# Tuning a minibinder against retinoic acid receptor responder protein 2

The target is retinoic acid receptor responder protein 2, also called chemerin, from the reptile group Episquamata.

Target sequence: MKGLLVLCLGLLALADANQSPLQQRALELVLDFFHSRDLVQATFKEQAVTHVTETEFPRGTYVQLEVDLVQTICRKQQRGTQNCRIKPGGRKQKCLACFKFNSSDPQNILDESKRCLSEQNPIFQEVRRKQNQECEAVKEAYEEQRYHIGQFAFLKGRPEE

The starting minibinder has 63 residues: GKVYTKAEKKRIKRYLRRRMRQDKRKMKALKKQGGGNAALMNRYRIDYHILKFQLDLVSADDD

A model of the two together, with the target as the first chain:
């Protein structure tokens, strides 16, 4: 049922929005990750998806995204129970994430990396560089070496579908 | 994730601030020893800013 529902949402996403079903799921996973952390005691909501890519590999679909979150007036336990308005002067967070979803079972995540912090934090660029390194490994997860080499040759010669 | 009481948040903030002070002292001590350990200095600086980020997160629902 969930796999069939994902297919239906993907078709609706093509009709209604620019984000694919996997991109929408990645966004939900990022929001769940952020709020699952014990130190997060307020509800945040998506303000913008500032970057998103989706790339097909033999073993899975790689999705990378950057998301701006803004603090709402709601506490953590109120998440999902009411309309939480953006808090004036509230805190902002940037989340950097990447996922590799199994091609044969998109509910199965082969590998992932997720980090959230304030863009104003002095170590933000260092964190972004570390995240990019981890996401290169996520991209290659479960790919054999010859698939990686063959991927370079085949992908360079294939037209966009 | 866990919802903290006001008392638990106070304890967590005190811990985070103590850790931040420790990193500051370690960085100051390394400066007094002179140069030559830039990697360790950078590790303390990064840890300090991670702790500051954590302090900001746990404080987000304060008024």
């Amino acid at each position: 049922m969930k796999g069939l529902l994902v297919l239906c949402l993907g078709l609706l996403a093509l009709a209604d929005a620019n984000q694919s079903p996997l991109q929408q799921r990645a966004l939900e996973l990022v929001l769940d990750f952020f709020h699952s952390r014990d130190l997060v005691q307020a509800t945040f909501k998506e303000q913008a998806v500032t970057h998103v890519t989706e790339t097909e590999f033999p073993r899975g679909t790689y999705v990378q995204l950057e998301v701006d979150l803004v603090q709402t007036i709601c506490r953590k336990q109120q998440r999902g129970t009411q309309n939480c308005r953006i808090k004036p002067g509230g805190r902002k967070q940037k989340c950097l994430a990447c996922f590799k979803f199994n091609s044969s079972d998109p509910q199965n995540i082969l590998d992932e990396s997720k980090r959230c912090l304030s863009e104003q934090n002095p170590i933000f660029q260092e964190v972004r560089r570390k995240q990019n390194q981890e996401c290169e490994a996520v991209k290659e997860a479960y790919e054999e070496q010859r698939y990686h080499i063959g991927q370079f040759a085949f992908l360079k010669g294939r037209p966009e579908e | 994730g866990k919802v903290y009481t006001k008392a638990e948040k106070k304890r967590i903030k005190r811990y985070l601030r103590r850790r931040m002070r420790q990193d500051k002292r370690k960085m100051k001590a390394l400066k007094k020893q002179g140069g030559g350990n830039a990697a360790l200095m950078n590790r303390y600086r990064i840890d300090y800013h991670i702790l500051k980020f954590q302090l900001d997160l746990v404080s987000a629902d304060d008024d």

The site on the target includes a stretch from F34 to A42, polar residues such as Q71, R75, R91 and Q93, and a patch running from C116 to E126. The binder meets it with its second helix and its N-terminal loop. All structures and outcomes here are model predictions, untested by experiment. Each round makes one or more substitutions in the parent, the best design so far.

1. Round one combines I46→L, D56→F, L57→V and D61→E, giving a variant predicted to bind far worse than the parent. In the parent, binder I46 rests on target I123, L57 nestles against target F34, L39 and V40, and D56 and D61 form salt bridges with target R91 and R75. The variant cannot be placed reliably on the target, so its contacts are unknown and no single substitution can be blamed.

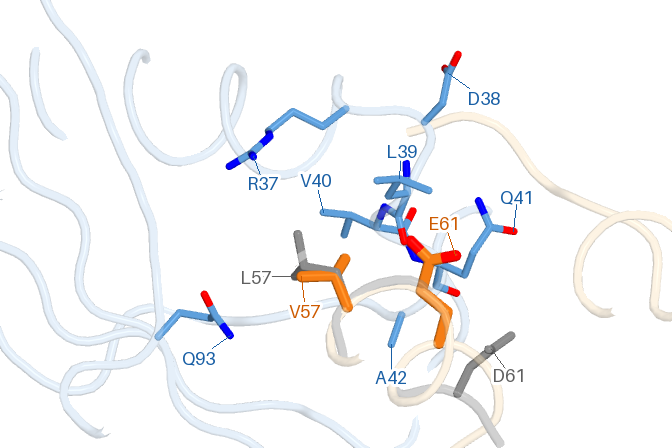
L57→V and D61→E laid onto the parent's pose near target L39, V40 and Q41, with old side chains gray, new ones orange and target residues blue. These views use one predicted model apiece and draw its polar contacts as dashes; a bond that most other predictions lack is treated as absent in the text.

2. With D61→A in place, predicted binding falls. Alanine keeps contact with target Q41 and hydrogen-bonds to R75 through its backbone, but gives up A42 and the R75 salt bridge. Binder K9 now lies near the equally positive R75, and binder A60 loses a hydrogen bond to target R91. Removing a negative charge from this positive neighborhood may be the cost. The parent stays.

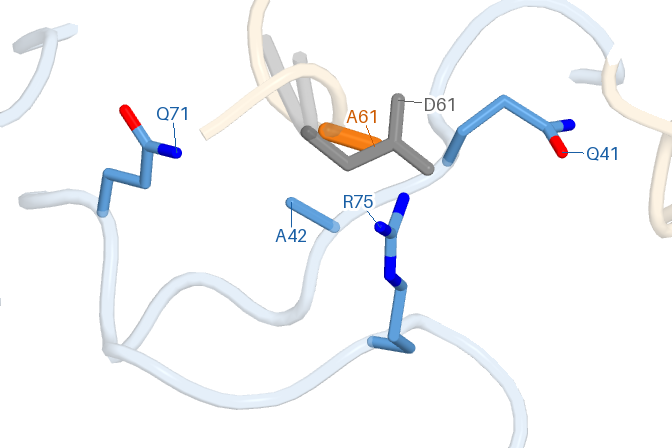
D61→A with target Q41, A42, Q71 and R75.

3. In the model, A60→L makes the binder much less sticky toward the target. Leucine keeps alanine's backbone hydrogen bond to target Q71 and reaches target F44, but neighboring binder D56 loses all contact with target R91. The extra bulk seems to disturb the fit at this end of the helix, and it is discarded.

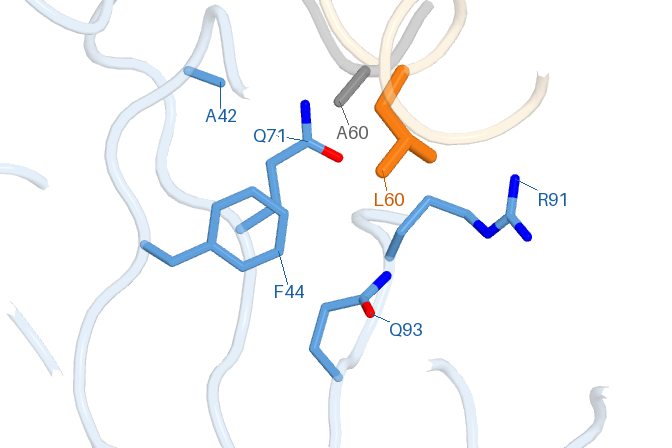
A60→L with target F44, Q71, R91 and Q93.

4. Checked in silico, K52→A, F53→H, Q54→L and D61→A together look like an upgrade. Binder H53 still lies against target L117, and trades phenylalanine's packing on Q93 and C116 for a hydrogen bond to the C116 backbone. Binder L54 offers target L39 a greasier partner than glutamine, and binder I12 joins in there. Position 52 has no lasting contact either way, while A61 again gives up the salt bridge. Since D61→A hurt alone, the others presumably compensate, though none can be singled out. All four pass into the new parent.

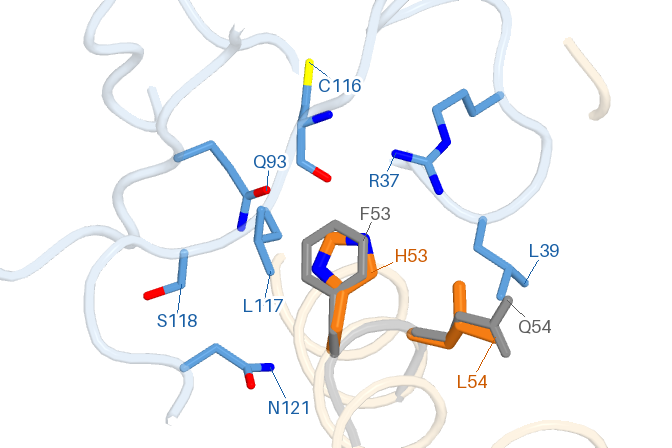
F53→H and Q54→L with target L39, Q93, C116 and L117.

5. Relative to the parent, R45→K, L57→M, V58→I and A60→P are predicted to weaken the association greatly. Binder K45 loses arginine's salt bridge with target E126, and M57 touches target R37 in place of F34. Binder I58 lacks valine's backbone hydrogen bond to target L39. Proline, which fits poorly within helices, loses the bond to target Q71 and only grazes R91. Any of these could contribute, and none is kept.

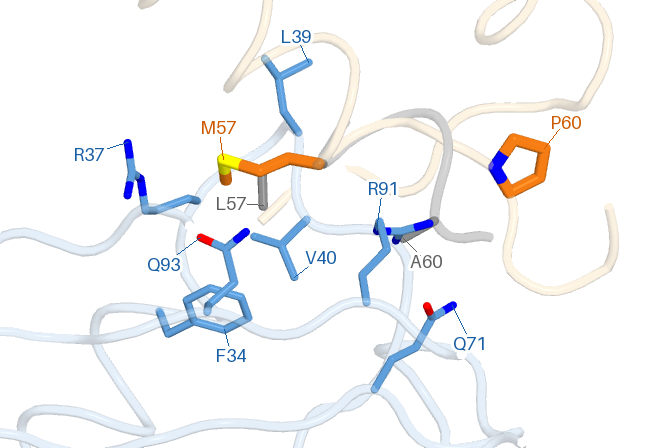
L57→M and A60→P with target F34, R37, L39, Q71 and R91.

6. The set K2→Q, H53→Q, L54→A and L57→V is predicted to reduce affinity sharply. The model finds no dependable placement, so the parent stands. Binder L54 and L57 both cover target L39, and shrinking them together plausibly strips hydrophobic contact. Changes to binder K2, beside target D38 and Q41, and H53, beside target C116, cloud that reading.

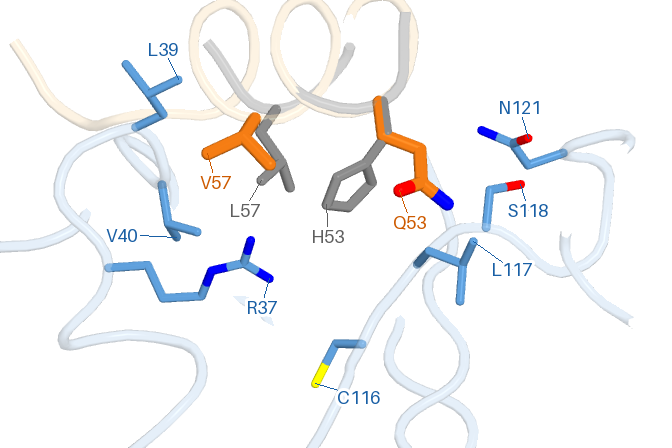
H53→Q and L57→V laid onto the parent's pose near target L39, V40, C116 and L117.

7. H53→N is expected to bind about the same as the parent. Asparagine stays against target L117 and replaces the hydrogen bond to C116 with bonds to Q93 and the S118 backbone, while binder L57 slips off target L39. This spot appears to accept more than one polar arrangement. Histidine remains.

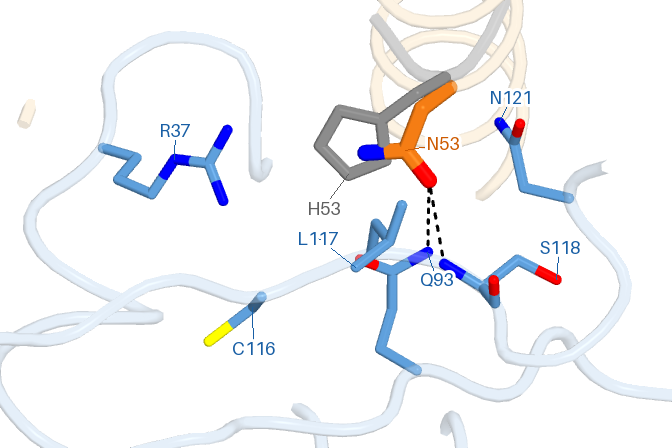
H53→N with target Q93, C116, L117 and S118.

8. With H49→Y in place, computed binding stays roughly level. Both rings lie on target P122 and I123, and the hydrogen bond to target N121 comes from the binder's backbone, so it survives the swap. The larger ring finds no new partner and is not adopted.

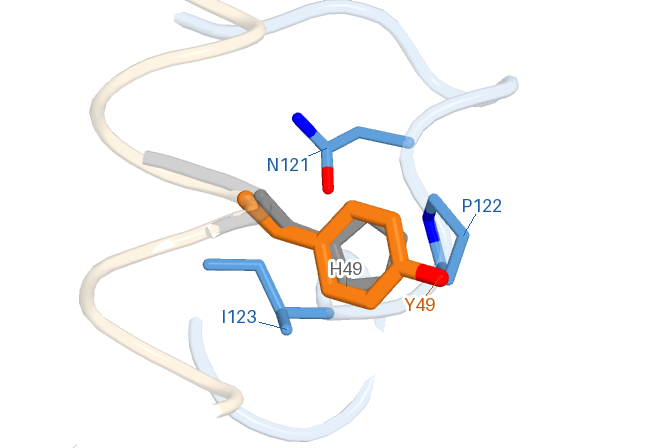
H49→Y with target N121, P122 and I123.

9. Together, K2→E, Y4→W, L57→I and D63→N render the modelled binder far less sticky, and no trustworthy pose emerges. Glutamate would bring a negative charge near target D38, and tryptophan more bulk near Q41. Isoleucine reshapes the side chain facing target F34, L39 and V40, and asparagine cannot keep the salt bridge with target K87. These suspects cannot be separated, and all are dropped.

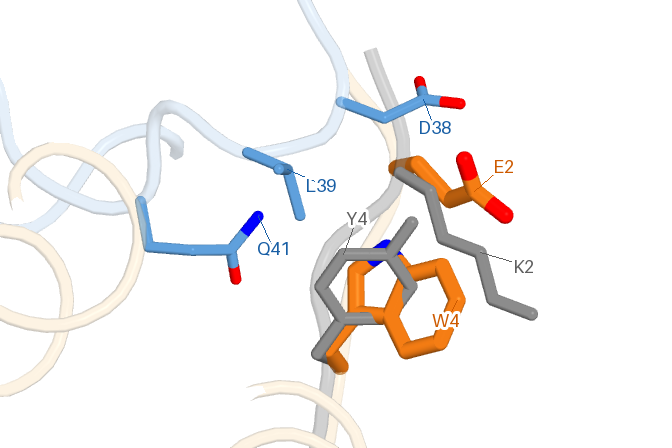
Y4→W and K2→E laid onto the parent's pose near target D38, L39 and Q41.

10. Run through the model, I46→V looks like a wash. Valine is one carbon smaller but still rests on target I123, suggesting that either branched hydrophobic residue serves. The parent keeps isoleucine.

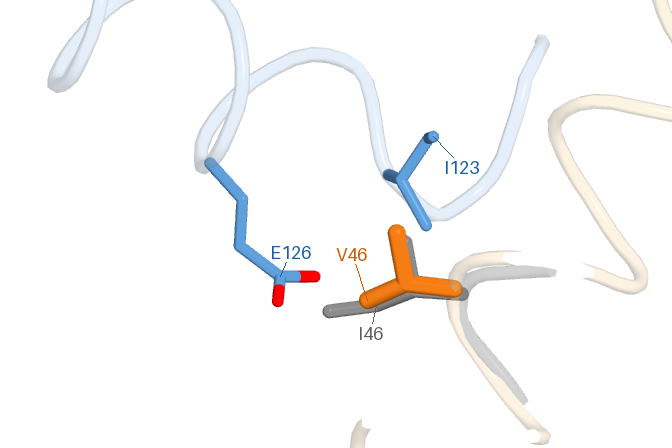
I46→V with target I123 and E126.

11. S59→E leaves the predicted association essentially unaltered. Serine only brushes target R91, whereas glutamate forms a salt bridge with it, but binder D56 loses its backbone hydrogen bond to the same arginine. The gain and loss may cancel, and serine stays.

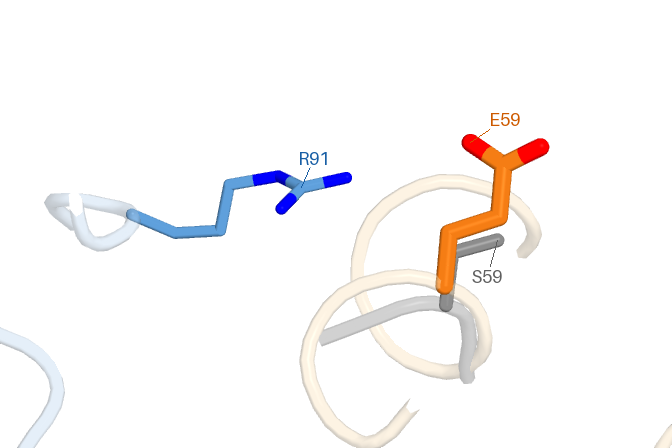
S59→E with target R91.

12. Compared with the parent, K9→L, H49→Y, V58→L and A60→V are expected to reduce affinity heavily. The binder settles in a different pose. Its V60 leaves target Q71 and R91 for F34, V40 and Q93, while L58 loses the backbone bond to target L39. Binder Y49 slides toward target E126 and V127, and L9 loses lysine's faint touch on target Q41. H49→Y was harmless alone, so the others are likelier causes, with bulk at 60 echoing round three. The parent is unchanged.

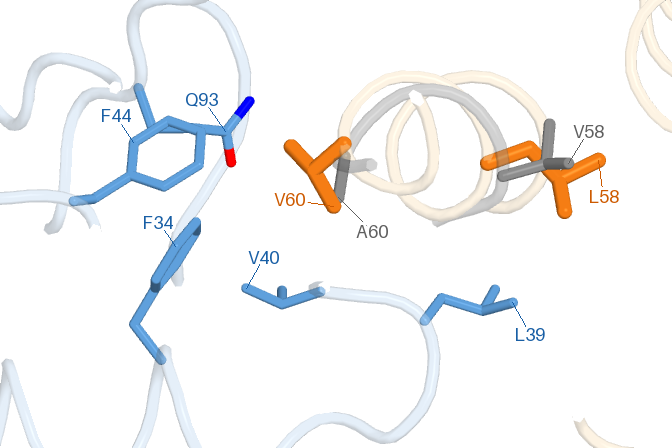
A60→V and V58→L, with the old binder laid onto the new pose, near target F34, L39, V40 and Q93.

13. Relative to the parent, K9→R is predicted to bind better. From the binder's first helix, lysine hardly reaches target Q41, while arginine's broad, flat tip packs against it. That contact may explain the gain, although the arginine sits near the positive target R75 and binder Y4 loses touch with target L39. R9 is carried into the new parent.

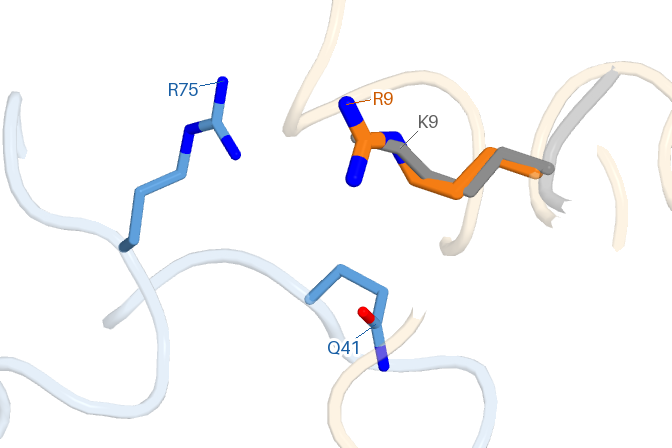
K9→R with target Q41 and R75.

14. With D56→S in place, predicted binding holds about level. Serine replaces aspartate's salt bridge and packing on target R91 with a hydrogen bond, and binder A60 also stops touching R91. The charge thus seems dispensable here, so losing it is unlikely to be the whole explanation for round three. Aspartate is retained.

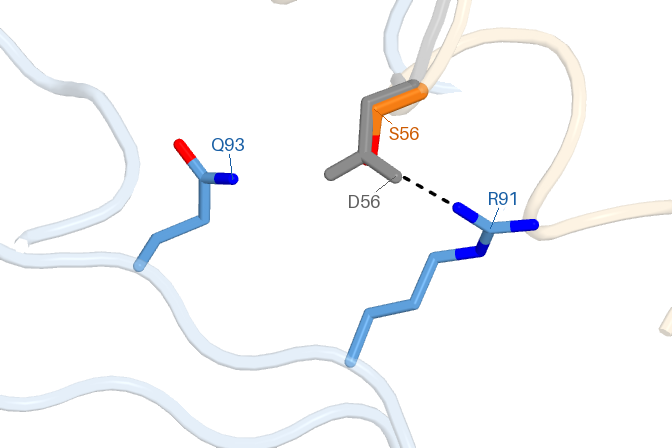
D56→S with target R91 and Q93.

15. K2→Y, R9→A, L16→V and L57→F make the binder much less sticky in the model, which offers no credible pose. Alanine removes the arginine that packed on target Q41, and phenylalanine may crowd target F34, L39 and V40. Binder K2 bonded through its backbone and L16 only skimmed target L39, making those changes less obvious suspects. None goes forward.

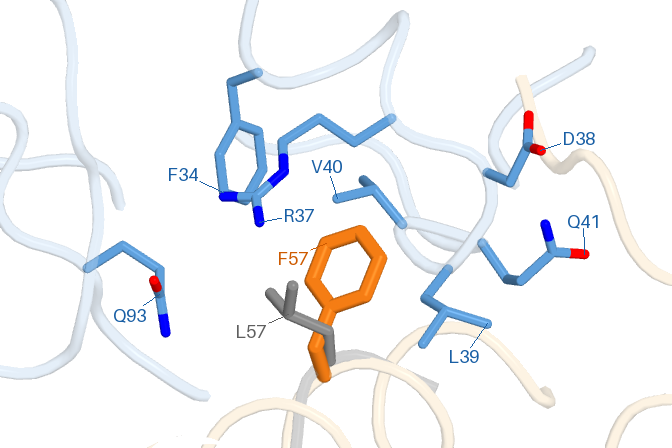
L57→F laid onto the parent's pose near target F34, L39 and V40.

16. Checked computationally, Y4→F looks like an even trade. Phenylalanine keeps the packing on target D38 and Q41 and the backbone hydrogen bond to Q41, and it adds contact with L39. Tyrosine's hydroxyl appears to contribute little, but the parent stands.

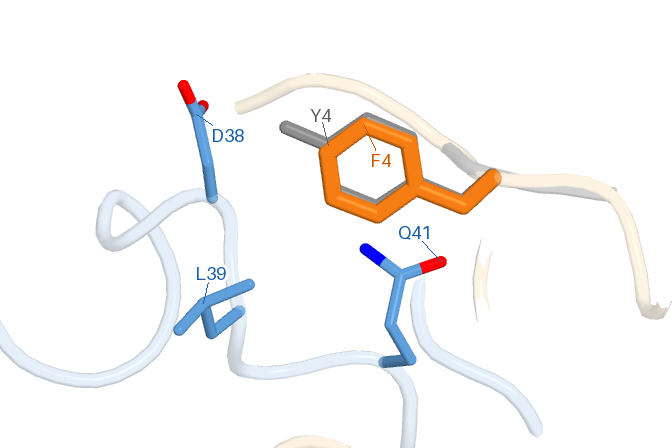
Y4→F with target D38, L39 and Q41.

17. Y4→I does not appreciably alter the predicted association. Isoleucine gives up target D38 but still packs on Q41 and keeps the backbone bond, so a ring seems optional. Binder R9 also loses its packing on target Q41 with no evident penalty, a reason to doubt that this contact fully explains round thirteen. Tyrosine stays.

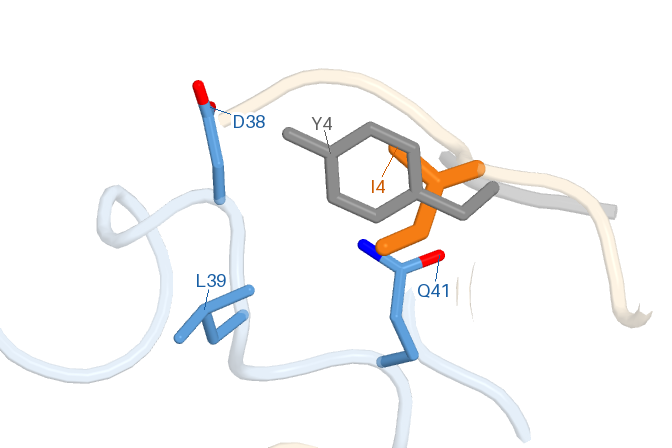
Y4→I with target D38, L39 and Q41.

18. K2→I, compared with the parent, is predicted to preserve affinity. The hydrogen bonds to target D38 and Q41 come from the binder's backbone and persist, presumably explaining the tolerance. Isoleucine's added packing on D38 brings no clear benefit, so lysine remains.

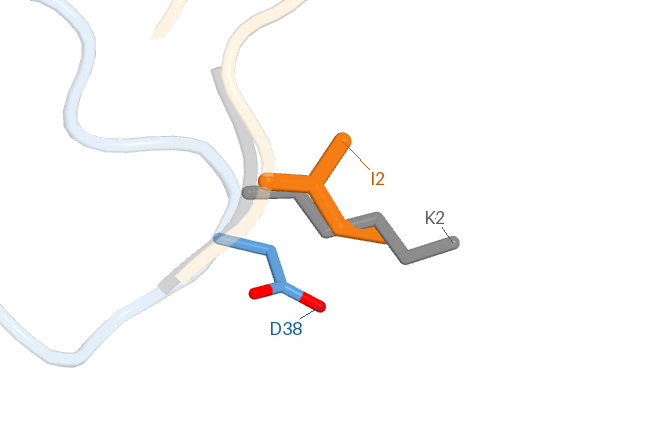
K2→I with target D38.

The best design is the one from round thirteen, carrying K9→R, K52→A, F53→H, Q54→L and D61→A. It is predicted to bind far better than the start, and the model is confident in its interface.

Final sequence: GKVYTKAERKRIKRYLRRRMRQDKRKMKALKKQGGGNAALMNRYRIDYHILAHLLDLVSAADD

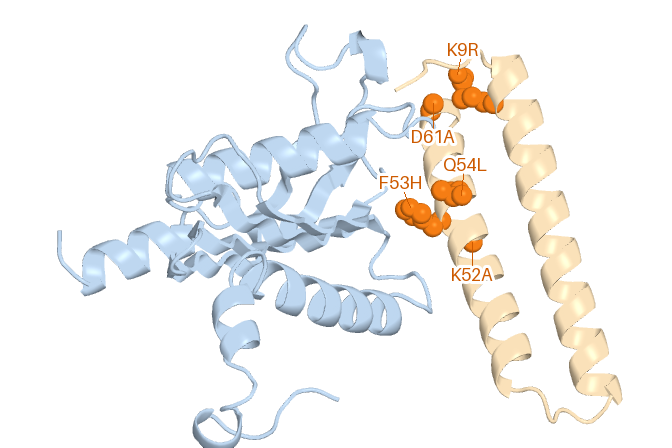
The final complex, with the target pale blue, the binder pale orange and side chains that differ from the start as orange spheres.

The predictions favor a hydrophobic center around target L39, supplied by binder I12, L54, L57 and V58, with L57 also reaching target F34 and V40. Every variant that replaced L57 fared far worse, though always alongside other changes, so leucine is the cautious choice. They also favor alanine at binder 60, beside target Q71 and R91, and arginine over lysine at binder 9, beside target Q41.

Other positions look more forgiving. Binder 2 and 4 hold target D38 and Q41 largely through their backbone, accepting lysine or isoleucine at 2 and tyrosine, phenylalanine or isoleucine at 4. Near target C116 to I123, the model accepts histidine or asparagine at binder 53, histidine or tyrosine at 49, and isoleucine or valine at 46. Binder R45 pairs with target E126, though its value was never isolated, and target R91 is served about equally by aspartate or serine at binder 56.

The predictions argue against enlarging binder 60, disrupting the backbone bond between binder 58 and target L39, or making D61→A on its own. They give no support to adding another salt bridge to target R91 from binder 59.